# Fitting a helical minibinder to a Bacillaceae protein

A phenylalanine sits on one strand of our target, a cytosolic protein from the Bacillaceae, offering an aromatic ring at a site otherwise rich in acidic and small side chains. An 81-residue minibinder lies against this surface.

Target sequence: MEVGTLKLFARFRNSCETNEGHGDADLRTHYYRANKDTLFVTVEGIIKKRKGTVITDSSKERGEIAADITNPFASFLIATIVTVRPFETAVDFHLSTERFSPLGNYPALKKVILELYEELDKAHTYIGAGKNAE

Starting binder: QEISPDTIETLERAAEYFEEKGGNMAELVKVRIRKARRLLENAEDQGSPDLREEAIRYMRDVLKEVERYEAQRREIREILQ

A model of the two together, with the target as the first chain:
Amino acid sequence: MEVGTLKLFARFRNSCETNEGHGDADLRTHYYRANKDTLFVTVEGIIKKRKGTVITDSSKERGEIAADITNPFASFLIATIVTVRPFETAVDFHLSTERFSPLGNYPALKKVILELYEELDKAHTYIGAGKNAE
Amino acid sequence: QEISPDTIETLERAAEYFEEKGGNMAELVKVRIRKARRLLENAEDQGSPDLREEAIRYMRDVLKEVERYEAQRREIREILQ
């Protein structure tokens, strides 16, 4: 059946992520005027501070953090930190769940990502979103 | 020394395989492959030897993790049979 080419509406997706060219402007990659190591410490701290969260993998060298979260429901979070130019560093999030919900999980997954960005934006100088950020 | 189109294609095929498998490791591999492509694109856009070196190193690390994961899964399957 080719119904898959229409894709299920976004609300039924069990993963939500950020990227450079995301169609949803809220989910375009955030850039900060900071080096990778400094941002890594901040992102790790924000994730650890979230109640019910357990970091399962953390690598400053790779700029990656993986965590199990339980609020609002069991999910797997991945944060990536990538320097594109000196003091121009991107942070991306990927959040996924295997939870079943008849109304879909995507709005809740998106809300978590936006909360993480909101906290990160307060801690560092936000300089833009997406590939065209300067 | 050189990142070939075959290396990128191999990573993309791995991403498709892991997407069908599900689970936390599959999600991690998928994210890492996307990051690998982004690092390569950034290096090419800027013409930066340092960024290209980082991209190559990262891609190789991802391939090693994929291979290690598949070996572990094979071992577990054998035990469960």
């Amino acid at each position: 059946m080719e119904v898959g080419t229409l894709k299920l509406f976004a609300r039924f997706r069990n993963s939500c992520e950020t990227n450079e060219g995301h169609g949803d402007a809220d989910l375009r990659t955030h850039y900060y005027r900071a080096n990778k190591d400094t941002l890594f410490v901040t992102v790790e701290g924000i994730i650890k501070k979230r109640k019910g969260t357990v970091i399962t993998d953390s690598s400053k060298e790779r700029g990656e953090i993986a965590a199990d979260i339980t609020n609002p429901f069991a999910s797997f979070l991945i944060a990536t930190i990538v320097t594109v130019r000196p003091f121009e560093t991107a942070v991306d999030f990927h959040l996924s769940t295997e939870r079943f919900s008849p109304l879909g999980n995507y709005p809740a997954l998106k809300k978590v990502i936006l909360e993480l960005y909101e906290e990160l934006d307060k801690a560092h100088t936000y300089i833009g979103a997406g590939k065209n950020a300067e | 020394q050189e990142i070939s189109p075959d290396t990128i294609e191999t990573l993309e095929r791995a991403a498709e395989y892991f997407e069908e498998k599900g689970g936390n490791m599959a999600e991690l591999v998928k994210v890492r492959i996307r990051k690998a492509r982004r690092l390569l694109e950034n290096a090419e856009d800027q013409g930066s030897p340092d960024l290209r070196e980082e991209a190559i190193r990262y891609m190789r690390d991802v391939l090693k993790e994929v291979e290690r994961y598949e070996a572990q899964r094979r071992e577990i399957r054998e035990i469960l049979q």

The binder's second helix runs across the target's Phe76, Ile78, Thr80 and Val82, with its third helix alongside. Each round edits the best binder so far, called the reference. All structures and effects here come from prediction, and real binding may differ.

## 1. What do G23K, N24L, R38E and L51H do?

They are predicted to diminish binding sharply, leaving no reliable pose. The binder's Arg38 formed salt bridges with the target's Glu20 and Asp92, so a glutamate there probably meets repulsion. Gly23 and Asn24, which touched the target's Glu98 and Phe76, also change, so the blame is uncertain.

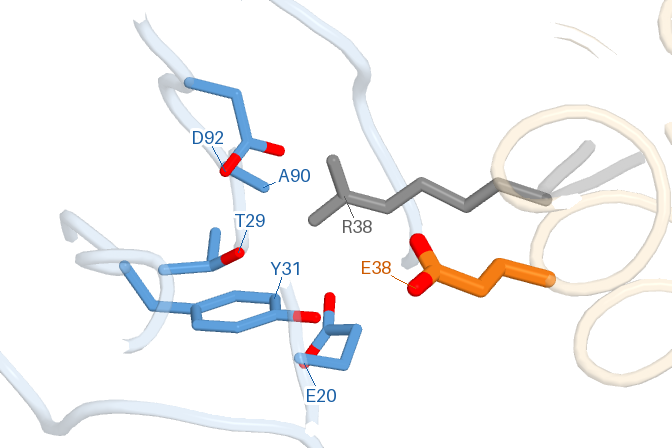
R38E laid onto the earlier pose near the target's Glu20, Tyr31 and Asp92, with the old side chain gray, the new one orange and target residues blue. The close-ups each come from a single predicted structure, whose polar contacts are dashed; only those that persist from model to model count as bonds in the text.

## 2. How do N24A and E41Y fare?

This pair is predicted to bind worse, with uncertain placement. The binder's Asn24 rested against the target's Phe76, and alanine offers that ring less surface. Glu41 had no consistent contact, though tyrosine could have effects of its own.

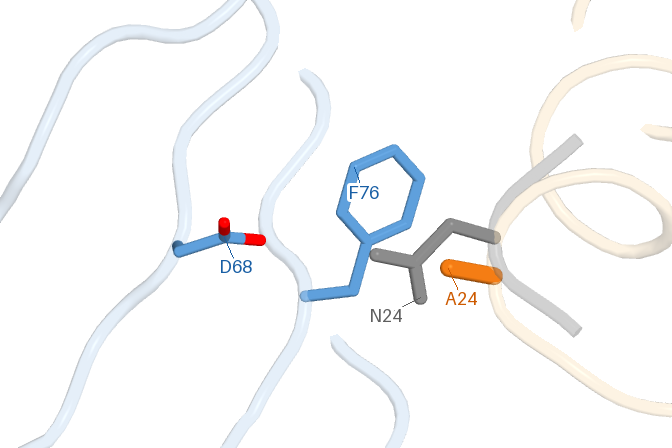
N24A near the target's Asp68 and Phe76.

## 3. What comes of S4A, N24K, D50E and E65H?

The set is predicted to boost binding and becomes the reference. The binder's Lys24 keeps the Phe76 contact and adds a salt bridge to the target's Asp68: lysine's hydrocarbon stem suits a ring, and its charged tip suits an acid.

The binder's His65 and Asp61 now engage the target's Arg62, while positions 4 and 50 stay out of contact. Some polar links to the target's Asp57 and Glu64 disappear, and no single edit can claim the net gain.

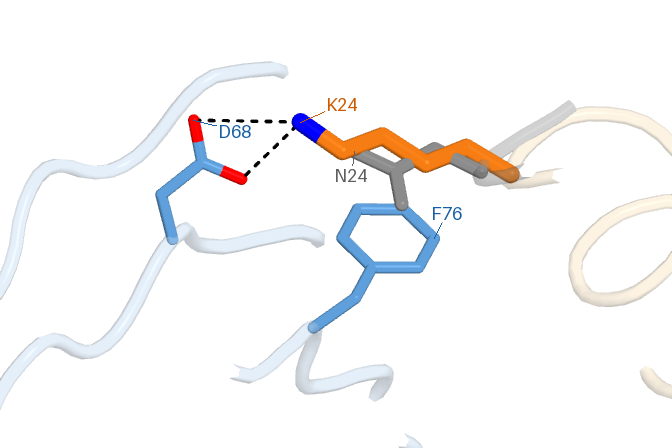
N24K near the target's Asp68 and Phe76.

## 4. What about K35M, R38H, L39I and D61E?

Predicted binding worsens. The binder's Met35 still lies against the target's Thr80 and Val82 but loses lysine's hydrogen bond to the Arg62 backbone. His38 hydrogen-bonds to the target's Glu20 in place of two salt bridges, and Glu61 drops the bridge to Arg62. Ile39 sits closer against the target's Val82, apparently too little compensation.

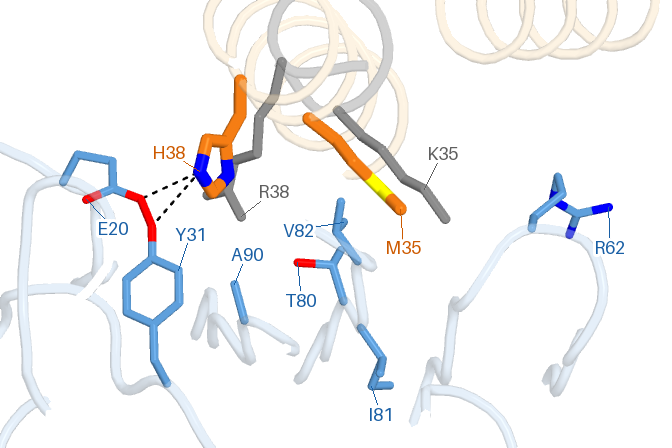
K35M and R38H near the target's Glu20, Arg62, Thr80 and Val82.

## 5. What happens with K24R and E27R?

The two arginines are predicted to diminish binding. The binder's Arg24 keeps lysine's contacts, which points suspicion at position 27. There, arginine hydrogen-bonds to the target's Ser96 but gives up glutamate's contact with Phe76 and hydrogen bond to His94. The binder's Asp61 also loses its salt bridge, although Glu54 gains one with the target's Lys36.

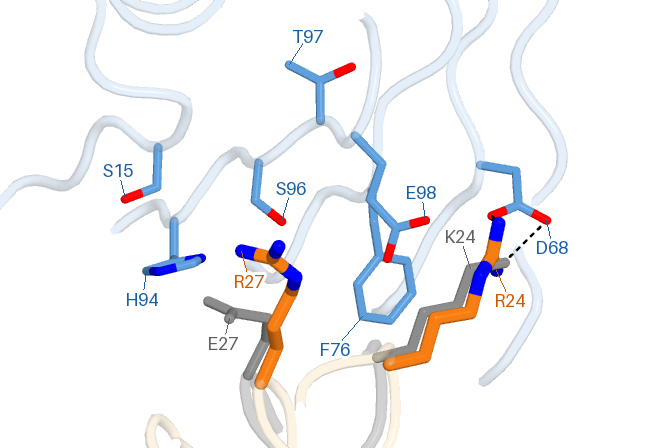
K24R and E27R near the target's Asp68, Phe76, His94 and Ser96.

## 6. Where do K35E and R38I lead?

They lead to much worse predicted binding, without a dependable pose. The binder's Ile38 cannot pair with the target's Glu20 and Asp92, and Glu35 brings negative charge near the target's Glu64. Removing two positive charges from this acidic surface is a plausible cause.

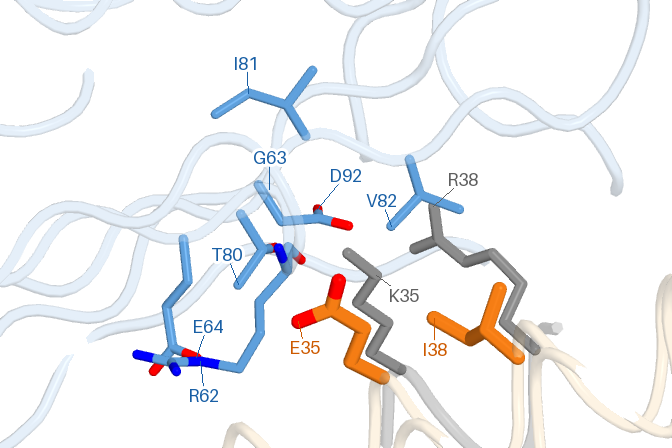
K35E and R38I near the target's Arg62, Glu64, Val82 and Asp92.

## 7. What is the effect of K24D, E27V, K35L and D61E?

Binding is predicted to fall steeply, and the binder's position is unresolved. Its Asp24 would face the target's Asp68 with like charge, and Val27 cannot hydrogen-bond to His94. The other edits alter two side chains that engaged the target's Arg62.

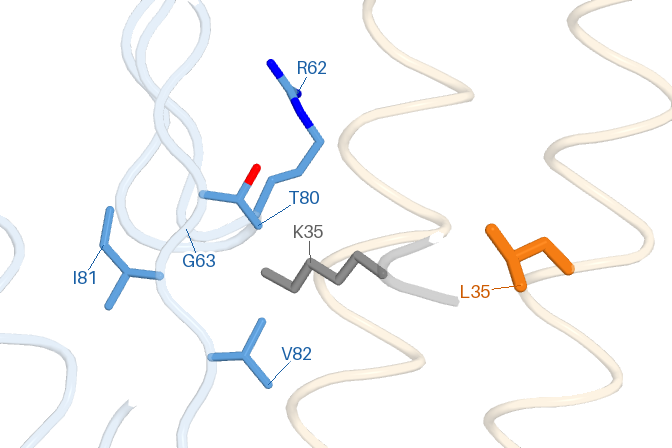
K35L laid onto the earlier pose near the target's Arg62, Thr80 and Val82.

## 8. How does the binder take R38K and L39N?

It is predicted to bind worse. Its Lys38 keeps both salt bridges but no longer nestles against the target's Glu20, and Asn39, like the leucine before it, only grazes Val82. The binder's Asp61 loses its bridge to the target's Arg62. These small shifts do not clearly explain the decline.

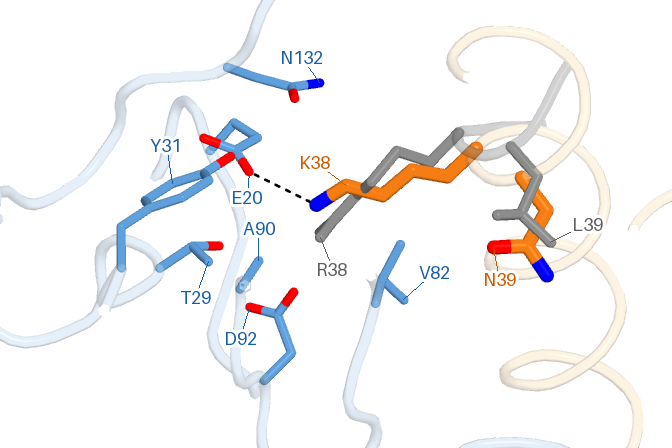
R38K and L39N near the target's Glu20, Val82 and Asp92.

## 9. What do R32Q, R34K, K35V and V62T bring?

Together they are predicted to boost binding, giving a new reference. The binder's Gln32 trades a salt bridge with the target's Glu64 for a hydrogen bond and removes a positive charge beside Arg62. Lys34 keeps the bridge to the target's Glu17 and adds a hydrogen bond to the Thr18 backbone.

The binder's compact Val35 retains only the contact with the target's Thr80, while its Thr62 gains a hydrogen bond to the target's Arg62. The edits' separate contributions are unknown.

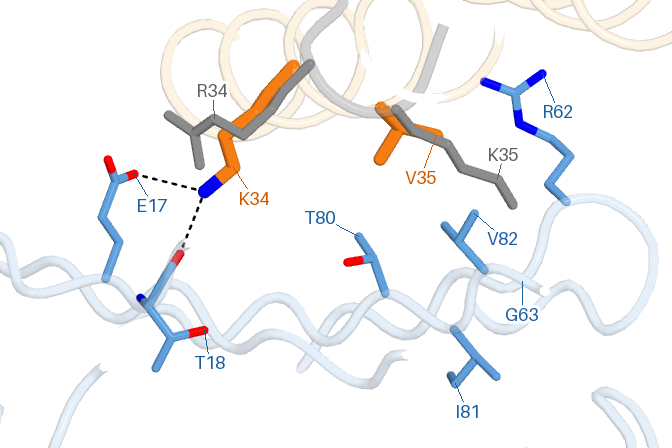
R34K and K35V near the target's Glu17, Thr18 and Thr80.

## 10. What follows from E27K, V31I, K34Y and Y58F?

The variant is predicted to bind far worse. The binder's Tyr34 merely brushes the target's Asn19, abandoning Glu17 and Thr18. Lys27 gains links to the target's Ser96 and Glu98 but loses the His94 hydrogen bond. Ile31 and Phe58 keep their predecessors' contacts, so the lost polar pairings are the likelier explanation.

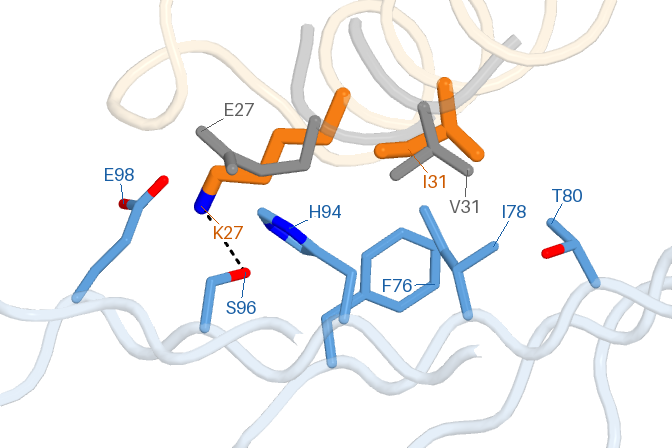
E27K and V31I near the target's Phe76, Ile78, His94 and Glu98.

## 11. What changes with I33V and R38K?

Predicted binding improves, and both edits are carried forward. In the outgoing reference, the binder's Arg38 bridged only to the target's Asp92; lysine reaches Glu20 too and lies against Val82. Position 33 makes no lasting contact either way. R38K was also part of round 8's decline, so its value may depend on the surrounding residues.

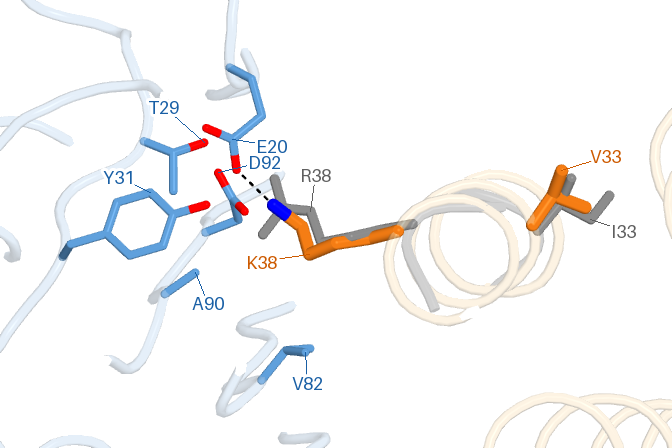
I33V and R38K, with the target's Glu20, Val82 and Asp92.

## 12. How do E27Y, L28D, V31F and Q32M turn out?

They are predicted to diminish binding greatly, and no trustworthy pose emerges. The binder's Asp28 puts a charge where leucine touched the target's Ile78 and Glu64. Tyr27 and Phe31 may crowd the target's His94, and Met32 gives up glutamine's hydrogen bond to Glu64.

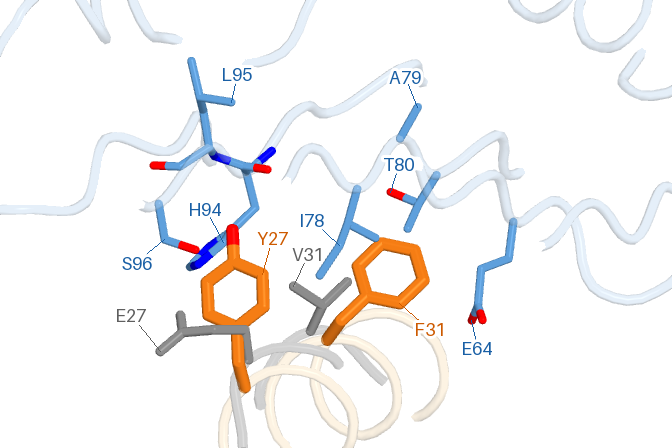
E27Y and V31F laid onto the earlier pose near the target's Ile78, His94 and Ser96.

## 13. What results from G23L, K34Y, V35L and T62Y?

Much worse binding is predicted, with no clear placement. The binder's Tyr34 again removes the charge that paired with the target's Glu17. The other edits add bulk near the target's Glu98, Thr80 and Arg62, where space may be limited.

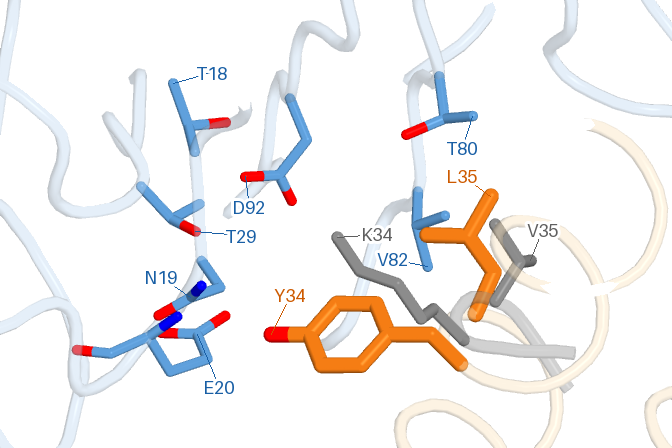
K34Y and V35L laid onto the earlier pose near the target's Thr18, Asn19 and Thr80.

## 14. What do K30L, V31L, Q32M and D61E do?

Predicted binding drops heavily, and the pose becomes uncertain. The binder's Val31 fitted against the target's Ile78 and His94, where leucine's shape may suit less well. Gln32 and Asp61 supplied polar links to the target's Glu64 and Arg62, whereas Lys30 hardly touched anything.

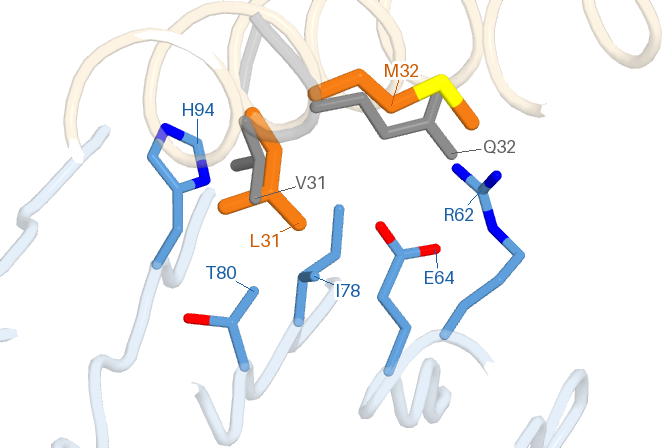
V31L and Q32M near the target's Glu64, Ile78 and His94.

## 15. How do Q32R, D45E, T62V and L63I compare?

Predicted binding is essentially unchanged, and the reference stays. The binder's Arg32 regains its bridge to the target's Glu64, along with the like charge beside Arg62. The binder's Val62 loses threonine's hydrogen bond to that arginine, but His65 supplies one. Positions 45 and 63 remain out of contact. Undoing two of round 9's edits costs little here, hinting that R34K or K35V mattered more.

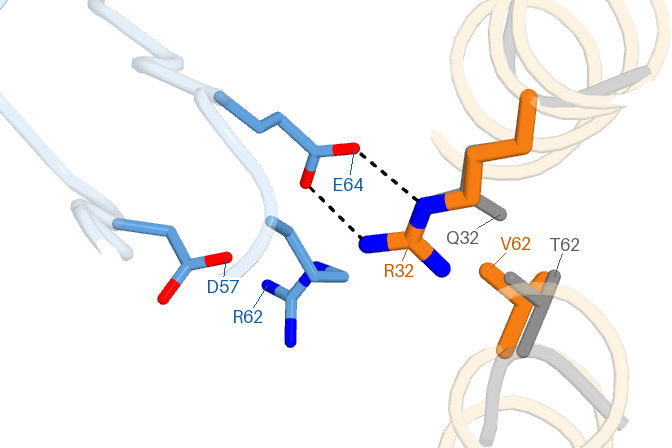
Q32R and T62V near the target's Asp57, Arg62 and Glu64.

## 16. What comes of K24D, K34M, Q46S and Y58M?

This combination is predicted to bind far worse and finds no reliable pose. The binder loses the lysines that paired with the target's Asp68 and Glu17. Ser46 may be too short to reach the target's Val84 backbone, and Met58 replaces the ring that lay against Arg62.

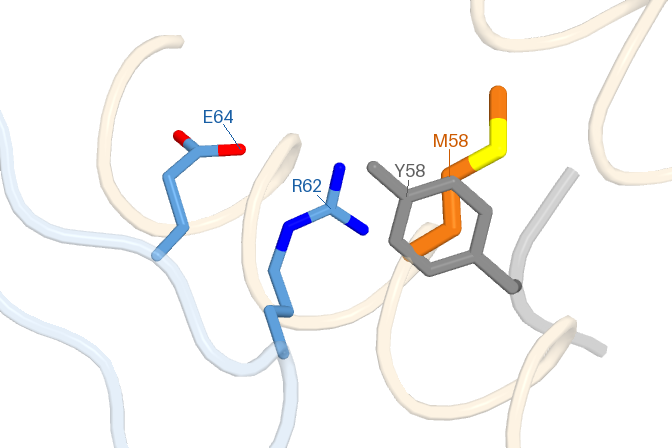
Y58M laid onto the earlier pose near the target's Arg62 and Glu64.

## What does this target want?

The best design is round 11's, carrying the edits from rounds 3, 9 and 11. It has a confidently modelled interface and is predicted to bind far better than the starting binder.

Final binder: QEIAPDTIETLERAAEYFEEKGGKMAELVKVQVKVARKLLENAEDQGSPELREEAIRYMRDTLKHVERYEAQRREIREILQ

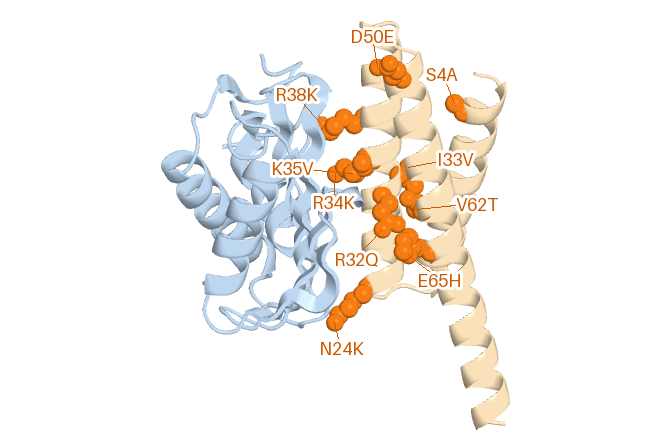
The final complex, with the target pale blue, the binder pale orange and side chains that differ from the start as orange spheres.

The predictions favor lysines at binder positions 24, 34 and 38, facing the target's Asp68, Glu17 and Glu20/Asp92 respectively. Between them, they favor modest hydrophobic side chains, with Leu28, Val31 and Val35 covering the target's Ile78 and Thr80, and a glutamate at 27 that touches Phe76 and hydrogen-bonds to His94.

Around this core, the binder's Asn42 and Gln46 hydrogen-bond to the target's Val84 backbone, and its Tyr58, Asp61 and Thr62 meet the target's Arg62. Position 32 appears to accept glutamine or arginine opposite Glu64.

Since edits came in groups, the warnings are inferences. The predictions disfavor acidic or neutral replacements for the three lysines, replacing Glu27, lengthening Asp61 to glutamate, and larger side chains at 31 and 35.